The target is a STAS domain-containing protein from an Anaerolineae bacterium.

Target sequence: MAAPLNITVSEEQGQVPITVFHVAGDIDGSSYETLRTEAASAYEAGMRYLLLDLAKVKYMSSAGLRALHNIFDMLNADISAEEQKKVARGILDGSYKSPYLKLLNPTRDVQRTLSTAGFDMFLEIHNKAKAAINSFTQP

Starting nanobody, numbered sequentially along the chain: QVQLVESGGGLVQAEGSLRLSCLVSGDVSSILFMGWYRQAPGKQREFVARIFASGSTRYADSVRGRFTISKDNSKKTLYLQMGSLQPEDTAVYYCRLNAFYVYWGQGTQVTVSS

Backbone model:
Amino acid sequence: MAAPLNITVSEEQGQVPITVFHVAGDIDGSSYETLRTEAASAYEAGMRYLLLDLAKVKYMSSAGLRALHNIFDMLNADISAEEQKKVARGILDGSYKSPYLKLLNPTRDVQRTLSTAGFDMFLEIHNKAKAAINSFTQP
Amino acid sequence: QVQLVESGGGLVQAEGSLRLSCLVSGDVSSILFMGWYRQAPGKQREFVARIFASGSTRYADSVRGRFTISKDNSKKTLYLQMGSLQPEDTAVYYCRLNAFYVYWGQGTQVTVSS
Repeated sequence: MAAPLNITVSEEQGQVPITVFHVAGDIDGSSYETLRTEAASAYEAGMRYLLLDLAKVKYMSSAGLRALHNIFDMLNADISAEEQKKVARGILDGSYKSPYLKLLNPTRDVQRTLSTAGFDMFLEIHNKAKAAINSFTQP
Repeated sequence: QVQLVESGGGLVQAEGSLRLSCLVSGDVSSILFMGWYRQAPGKQREFVARIFASGSTRYADSVRGRFTISKDNSKKTLYLQMGSLQPEDTAVYYCRLNAFYVYWGQGTQVTVSS
């Protein structure tokens, strides 16, 4: 029986309001739904900017990566025409990073998983909470 | 394999009504939300309406009060009831399903004549 994933939610005010998920436990085939549904509930309630604190996540599986991609897709579901132009230009010149979803303090093993799957190519990964919070700006 | 098939589009006069349907075929688990988007000629695709697993709904400001999203789980069908239609609502309407994967339908044309 797999241990449950624990998610503690906090709110930070940077240039925009930021929701922070403090995730503890493995993100795998038995737990990825917990992460997906917590993010969807927050999005339903108005969340637009999400910081995932991964400091207490020792392992992330392919199911976990897919959940992360689901959250990325969800946060891009409503982008404006102006935002779409910025994304398209960033994709064309290779400089795109999500302004809505950012990662904080992944463990060494999780960092490797993210990099092998290419997630660090379009998600910012931060190692200091204040810097991460300050990095969120309106696109 | 999951497919979304939209239907119910067509030509309608201004102030008229249409109901769009989106049939979900195949096994879909872990649905987070479903929605409708539209793309008018020469414009980018835009959000129209969304329904969450909880039953909560959200609408673009341009359609609030005129359109109603709903679902029938027994028929695996998402609906968009469109009322008080205006020429500006002319577009291809797409169904989207956010589940373990994101699925899009191929679209149905809605044309509103004045």

All structures and binding effects described here come from computation, and none has been measured in a laboratory.

Q: Is the F52Y design predicted to strengthen or weaken binding to the target?

A: Predicted to weaken it. In the starting design, our first reference, Phe52 of the binder's CDR2 rests against the target's Tyr43 and Glu44. Tyrosine adds only a hydroxyl, yet the binder can no longer be placed reliably. The site may lack room or a partner for that polar tip.

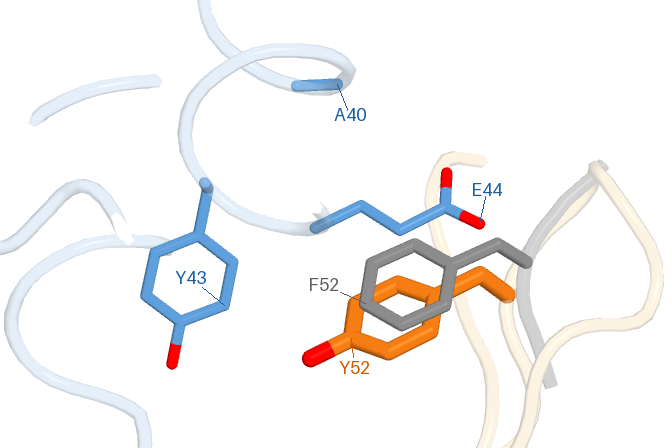
F52Y beside the target's Ala40, Tyr43 and Glu44, with the old side chain gray, the new one orange and target residues blue. Only one of the repeated predictions is pictured each time, with dashes for its possible hydrogen bonds; the description keeps to bonds found in a majority of the models.

Q: Does predicted binding rise after F33Y/F52L?

A: No, it falls. The binder's Phe33, in CDR1, lies against the target's Tyr43 and Met74, so both mutations alter rings that touch Tyr43. One ring gains a hydroxyl and the other gives way to a smaller, branched side chain. The modelled complex becomes uncertain, and this design cannot apportion the loss between them.

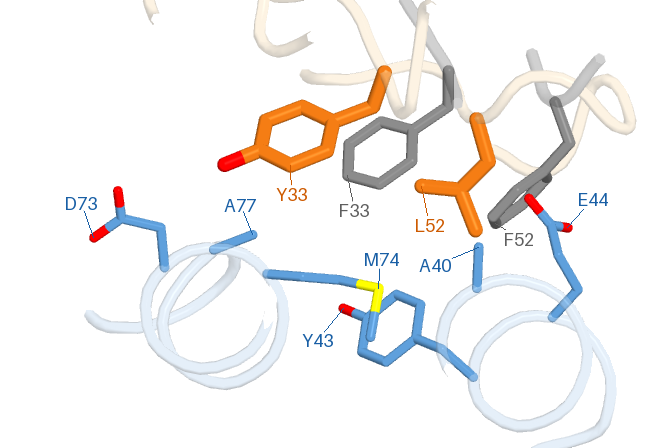
F33Y/F52L with the target's Ala40, Tyr43, Glu44, Asp73, Met74 and Ala77.

Q: A quick check on F52L alone: predicted gain, loss, or wash?

A: Loss. Even with the binder's Phe33 intact, no dependable binding arrangement emerges. Leucine is still hydrophobic, but it offers the target's Tyr43 and Glu44 less surface than a flat ring, which may be too little with the rest of the binder as it stands.

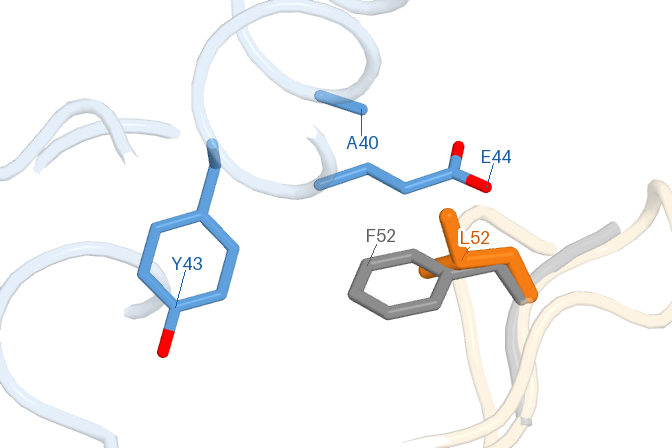
F52L laid onto the reference pose, near the target's Ala40, Tyr43 and Glu44.

Q: If the binder carried A99S, would its predicted binding get stronger?

A: No, it would weaken instead. Ala99 in the binder's CDR3 hydrogen-bonds to the target's Arg36 through its backbone. Serine could in principle do the same, so that contact does not explain why the pose becomes doubtful. A small nonpolar side chain may simply fit the loop better.

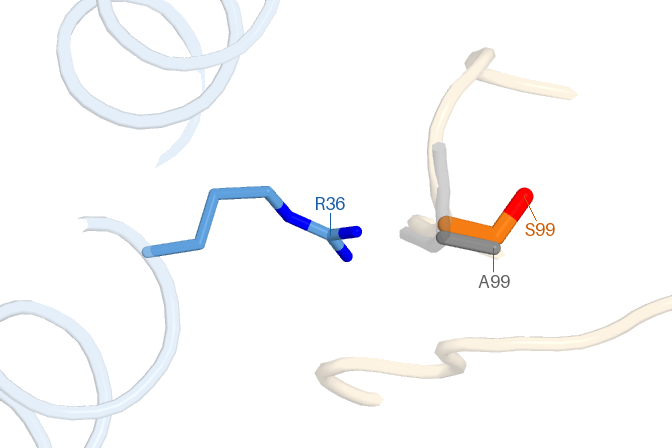
A99S next to the target's Arg36.

Q: What is the predicted effect of F52H on binding?

A: Negative. Histidine keeps a flat ring at binder position 52, but a smaller and more polar one, and the model finds no convincing placement. The contact with the target's Tyr43 and Glu44 seems to favor a nonpolar side chain.

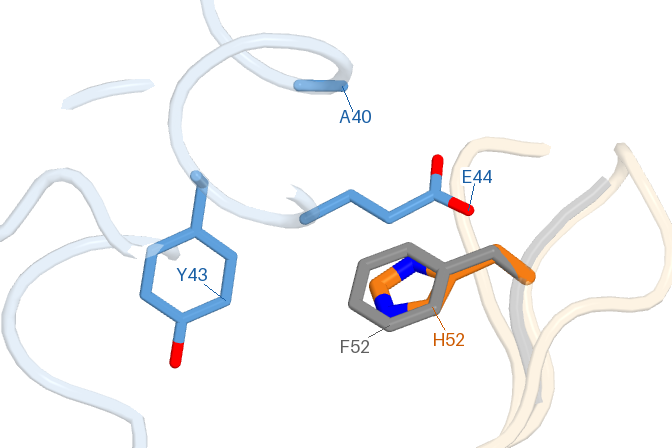
F52H overlaid on the reference pose, with the target's Ala40, Tyr43 and Glu44.

Q: Is F52G/F100Y expected to strengthen or weaken binding?

A: Expected to weaken it, leaving the pose unresolved. Glycine removes the binder side chain that meets the target's Tyr43 and Glu44. Meanwhile the binder's Phe100, a CDR3 residue that leans on the target's Tyr32 and Arg66 and makes a backbone hydrogen bond to Asn70, gains a hydroxyl. Emptying position 52 is a plausible cause, but the two mutations are not separated here.

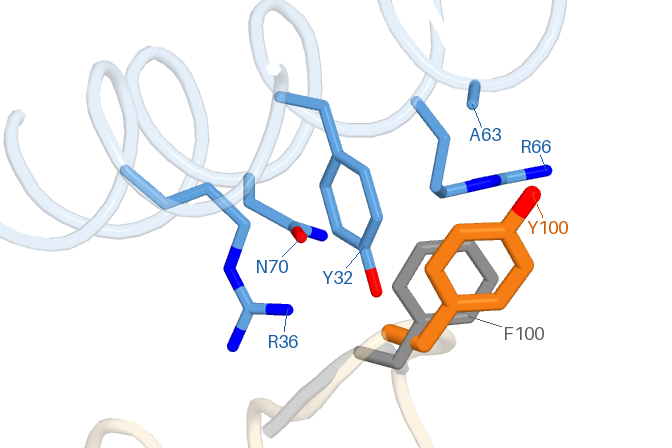
The F100Y mutation among the target's Tyr32, Arg36, Ala63, Arg66 and Asn70.

Q: Does computed binding rise after S30Y?

A: No, it falls. Ser30 in the binder's CDR1 hydrogen-bonds to the target's Glu33 and, through its backbone, to Arg36. With tyrosine there, the binder has no well-defined position on the target. The large ring probably cannot put its hydroxyl where serine's sits, and may crowd the helix.

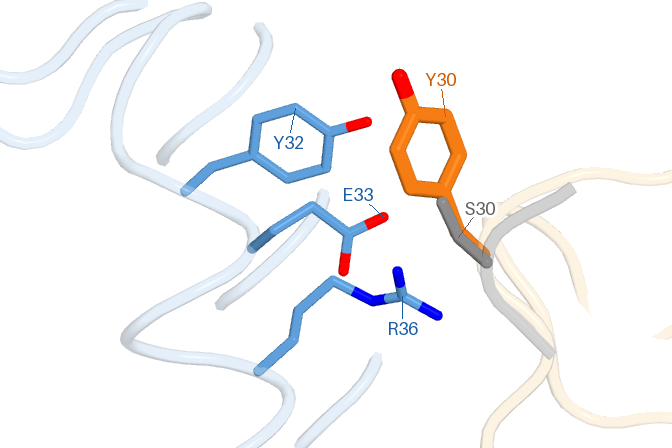
S30Y laid onto the reference pose, by the target's Tyr32, Glu33 and Arg36.

Q: How about S30D: predicted gain, loss, or wash?

A: Wash. The binder's Asp30 keeps the backbone hydrogen bond to the target's Arg36, and now nestles against that arginine and forms a salt bridge with it. However, the hydrogen bond to the target's Glu33 is replaced by a close approach of like charges, and the binder's Arg50 loses its hydrogen bond to the target's Tyr43. These changes appear to cancel, and the starting design remains the reference.

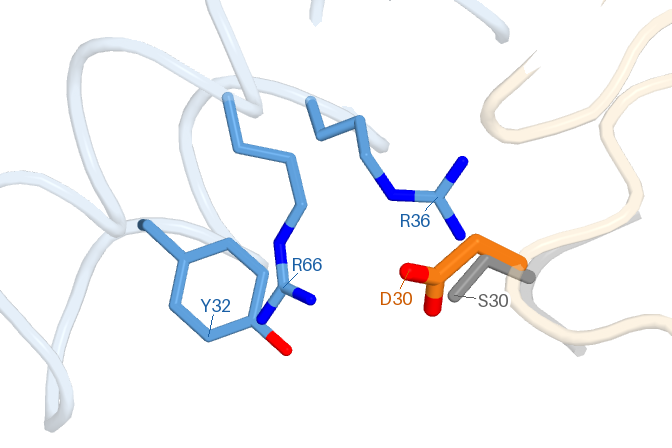
S30D with the old binder laid onto the new pose, near the target's Tyr32, Arg36 and Arg66.

Q: With R96E, would the binder be expected to bind more strongly?

A: No, more weakly. Arg96 in the binder's CDR3 donates a hydrogen bond to the backbone of the target's Asp73. Glutamate cannot donate that bond and brings negative charge toward an acidic residue. Either could account for the loss of a credible pose.

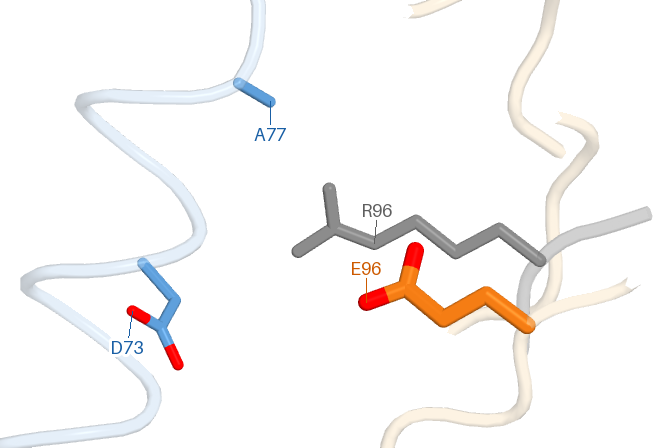
R96E facing the target's Asp73 and Ala77.

Q: What is the modelled effect of F52L/V102L?

A: Positive, and this design becomes the reference. The binder's Leu52 keeps the contacts with the target's Tyr43 and Glu44. In CDR3, Val102 touched the target's Asp73, and the longer Leu102 reaches His69 as well.

The wider interface shifts too. The binder's Leu32 now meets the target's Asn70 and Met74, and its framework Phe47 meets Ala77. In exchange, the binder's Arg50 gives up its hydrogen bond to Tyr43 and salt bridge with Asp78, and its Ser56 stops bonding to Glu44. Since F52L alone was unfavorable, V102L makes the difference, perhaps by letting the binder settle differently. Whether it would help without F52L is untested.

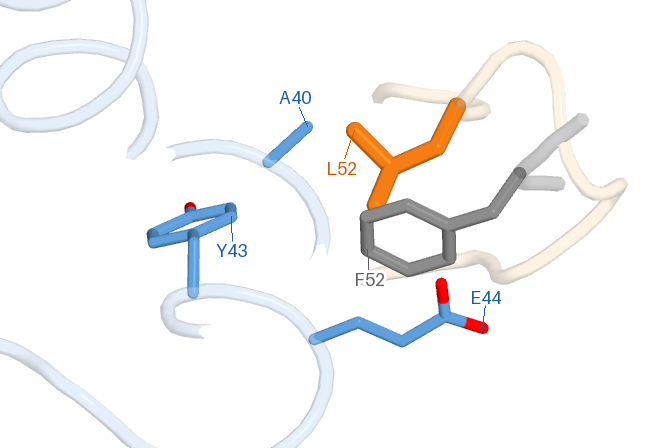
The F52L mutation against the target's Ala40, Tyr43 and Glu44.

Q: Is S54H predicted to strengthen or weaken binding?

A: Predicted to weaken it greatly. Ser54 in the binder's CDR2 hydrogen-bonds to the target's Glu44. Histidine can also donate a hydrogen bond, but from a bulkier group with a different reach, and no trustworthy complex results. A short donor seems to suit this spot.

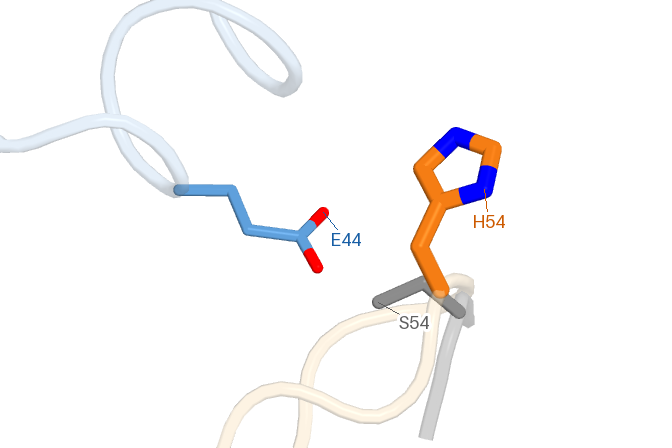
S54H beside the target's Glu44.

Q: Does predicted binding rise after A99N?

A: No, it falls steeply. In the current reference, the backbone of the binder's Ala99 bonds to the target's Asn70. With asparagine, the model cannot settle on a placement. Serine was also unfavorable here, which suggests that a larger, polar side chain disturbs the close approach of this loop.

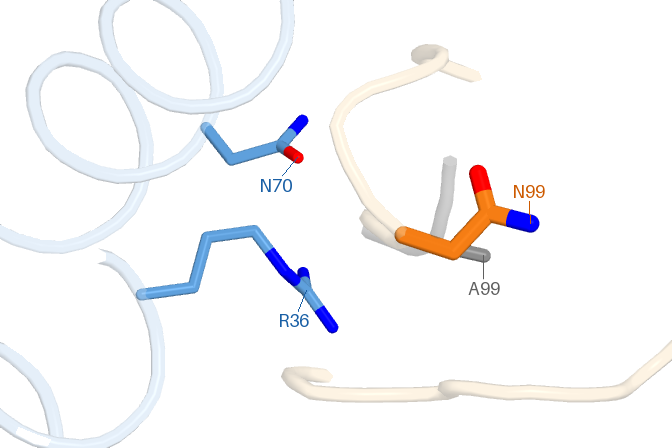
A99N overlaid on the reference pose, with the target's Arg36 and Asn70.

Q: A quick check on F100Y: predicted gain, loss, or wash?

A: A large gain, giving a new reference. The binder's Phe100 sat against the target's Tyr32, Ala63 and Arg66, while Tyr100 stays with Tyr32 and Arg66 and loses Ala63. These contacts do not explain the improvement, though a ring with a polar tip may suit such partly polar neighbors. The same mutation was part of an unfavorable design with F52G, so a mutation cannot be judged from a pair alone.

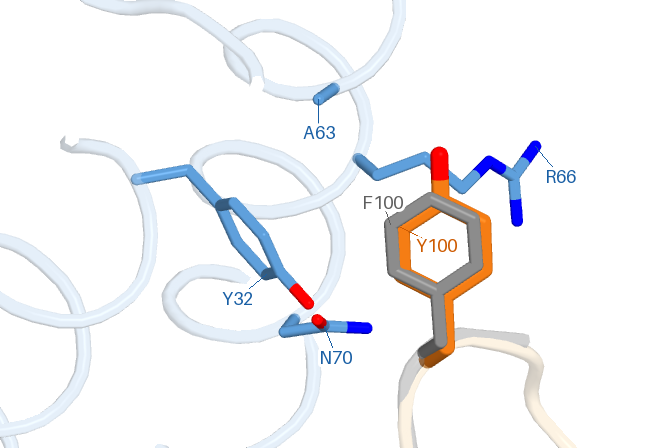
F100Y with the target's Tyr32, Ala63, Arg66 and Asn70.

Q: If the binder carried N98D/L102D, would its computed binding get stronger?

A: No, it would weaken sharply. Asn98 in the binder's CDR3 lies against the target's Asn70 and hydrogen-bonds to its backbone and to Asp73. The binder's Leu102 touches the target's His69 and Asp73. The mutations put two negative charges near Asp73 and remove the donor group at position 98, which may be why the pose is no longer reliable.

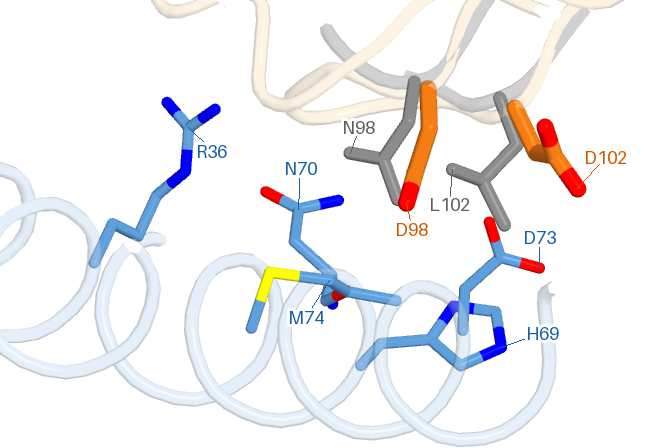
N98D/L102D laid onto the reference pose, near the target's Arg36, His69, Asn70, Asp73 and Met74.

Q: What is the predicted effect of L102D alone?

A: Positive, so it is carried into the reference. The local contacts do not explain this: the binder's Asp102 gives up leucine's packing with the target's His69 and Asp73 and sits near the like charge of Asp73. The binder's Asn98 also loses its bond to the Asn70 backbone.

The benefit may lie elsewhere, since the binder's framework Glu46 now touches the target's Ala81 and its Arg50 regains the hydrogen bond to Tyr43. The result also points to N98D, alone or in combination with Asp102, as the liability in the previous design.

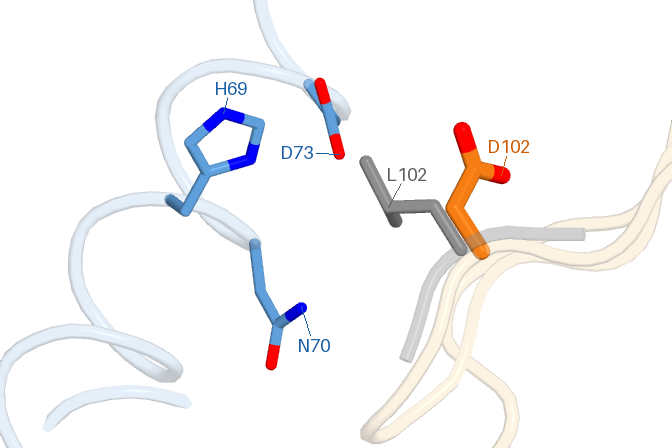
L102D beside the target's His69, Asn70 and Asp73.

Q: Is Y100E/Y101R expected to strengthen or weaken binding?

A: Expected to weaken it greatly. In the reference, the binder's Tyr100 lies against the target's Tyr32 and Arg66, with a backbone hydrogen bond to Asn70, and its Tyr101 also rests on Arg66. Glu100 only grazes Arg66 despite the opposite charge, and Arg101 finds no lasting partner. The binder's Asn98 gains a hydrogen bond to Asn70, but its Glu46 loses contact with Ala81. Charged side chains seem a poor substitute for the two rings, although neither mutation is isolated.

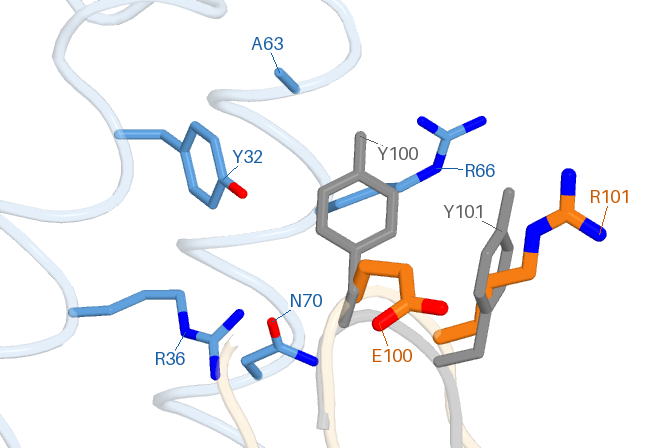
Y100E/Y101R among the target's Tyr32, Arg36, Ala63, Arg66 and Asn70.

The best design overall carries F52L/F100Y/V102D. It has a confidently modelled interface and is predicted to bind far better than the starting nanobody.

Final sequence: QVQLVESGGGLVQAEGSLRLSCLVSGDVSSILFMGWYRQAPGKQREFVARILASGSTRYADSVRGRFTISKDNSKKTLYLQMGSLQPEDTAVYYCRLNAYYDYWGQGTQVTVSS

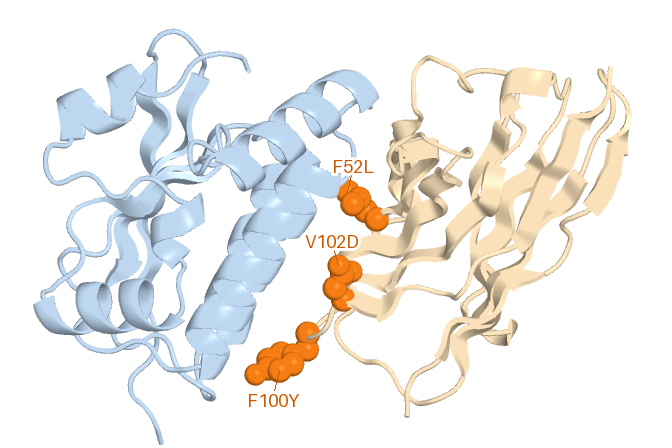
The whole final complex, with the target pale blue, the binder pale orange and the side chains that differ from the start as orange spheres.

For this largely helical target surface, the predictions favor aromatic rings at binder positions 100 and 101 against the target's Arg66, with tyrosine at 100 also meeting Tyr32. They favor alanine at 99, whose backbone bonds to the target's Asn70, and hydrogen-bond donors at 96 and 98 facing Asp73, where Arg96 forms a salt bridge in the final model. Aspartate is preferred to leucine at 102, though its own contacts do not show why.

At the target's Tyr43 and Glu44, the models favor a nonpolar binder residue at 52, with leucine succeeding only alongside a change at 102, and a small donor at 54. Position 30 accepts a short polar side chain near the target's Glu33 and Arg36. The binder's Leu32, Phe33 and Phe47 supply further packing along the target's Arg36 and Asn70 to Asp78, while its Arg50 bonds to Tyr43 and its Arg58 pairs with Asp78.

The predictions argue against bulky rings at binder positions 30 and 54, polar replacements at 52 and 99, acidic residues at 96 and probably 98, and trading both rings at 100 and 101 for charges.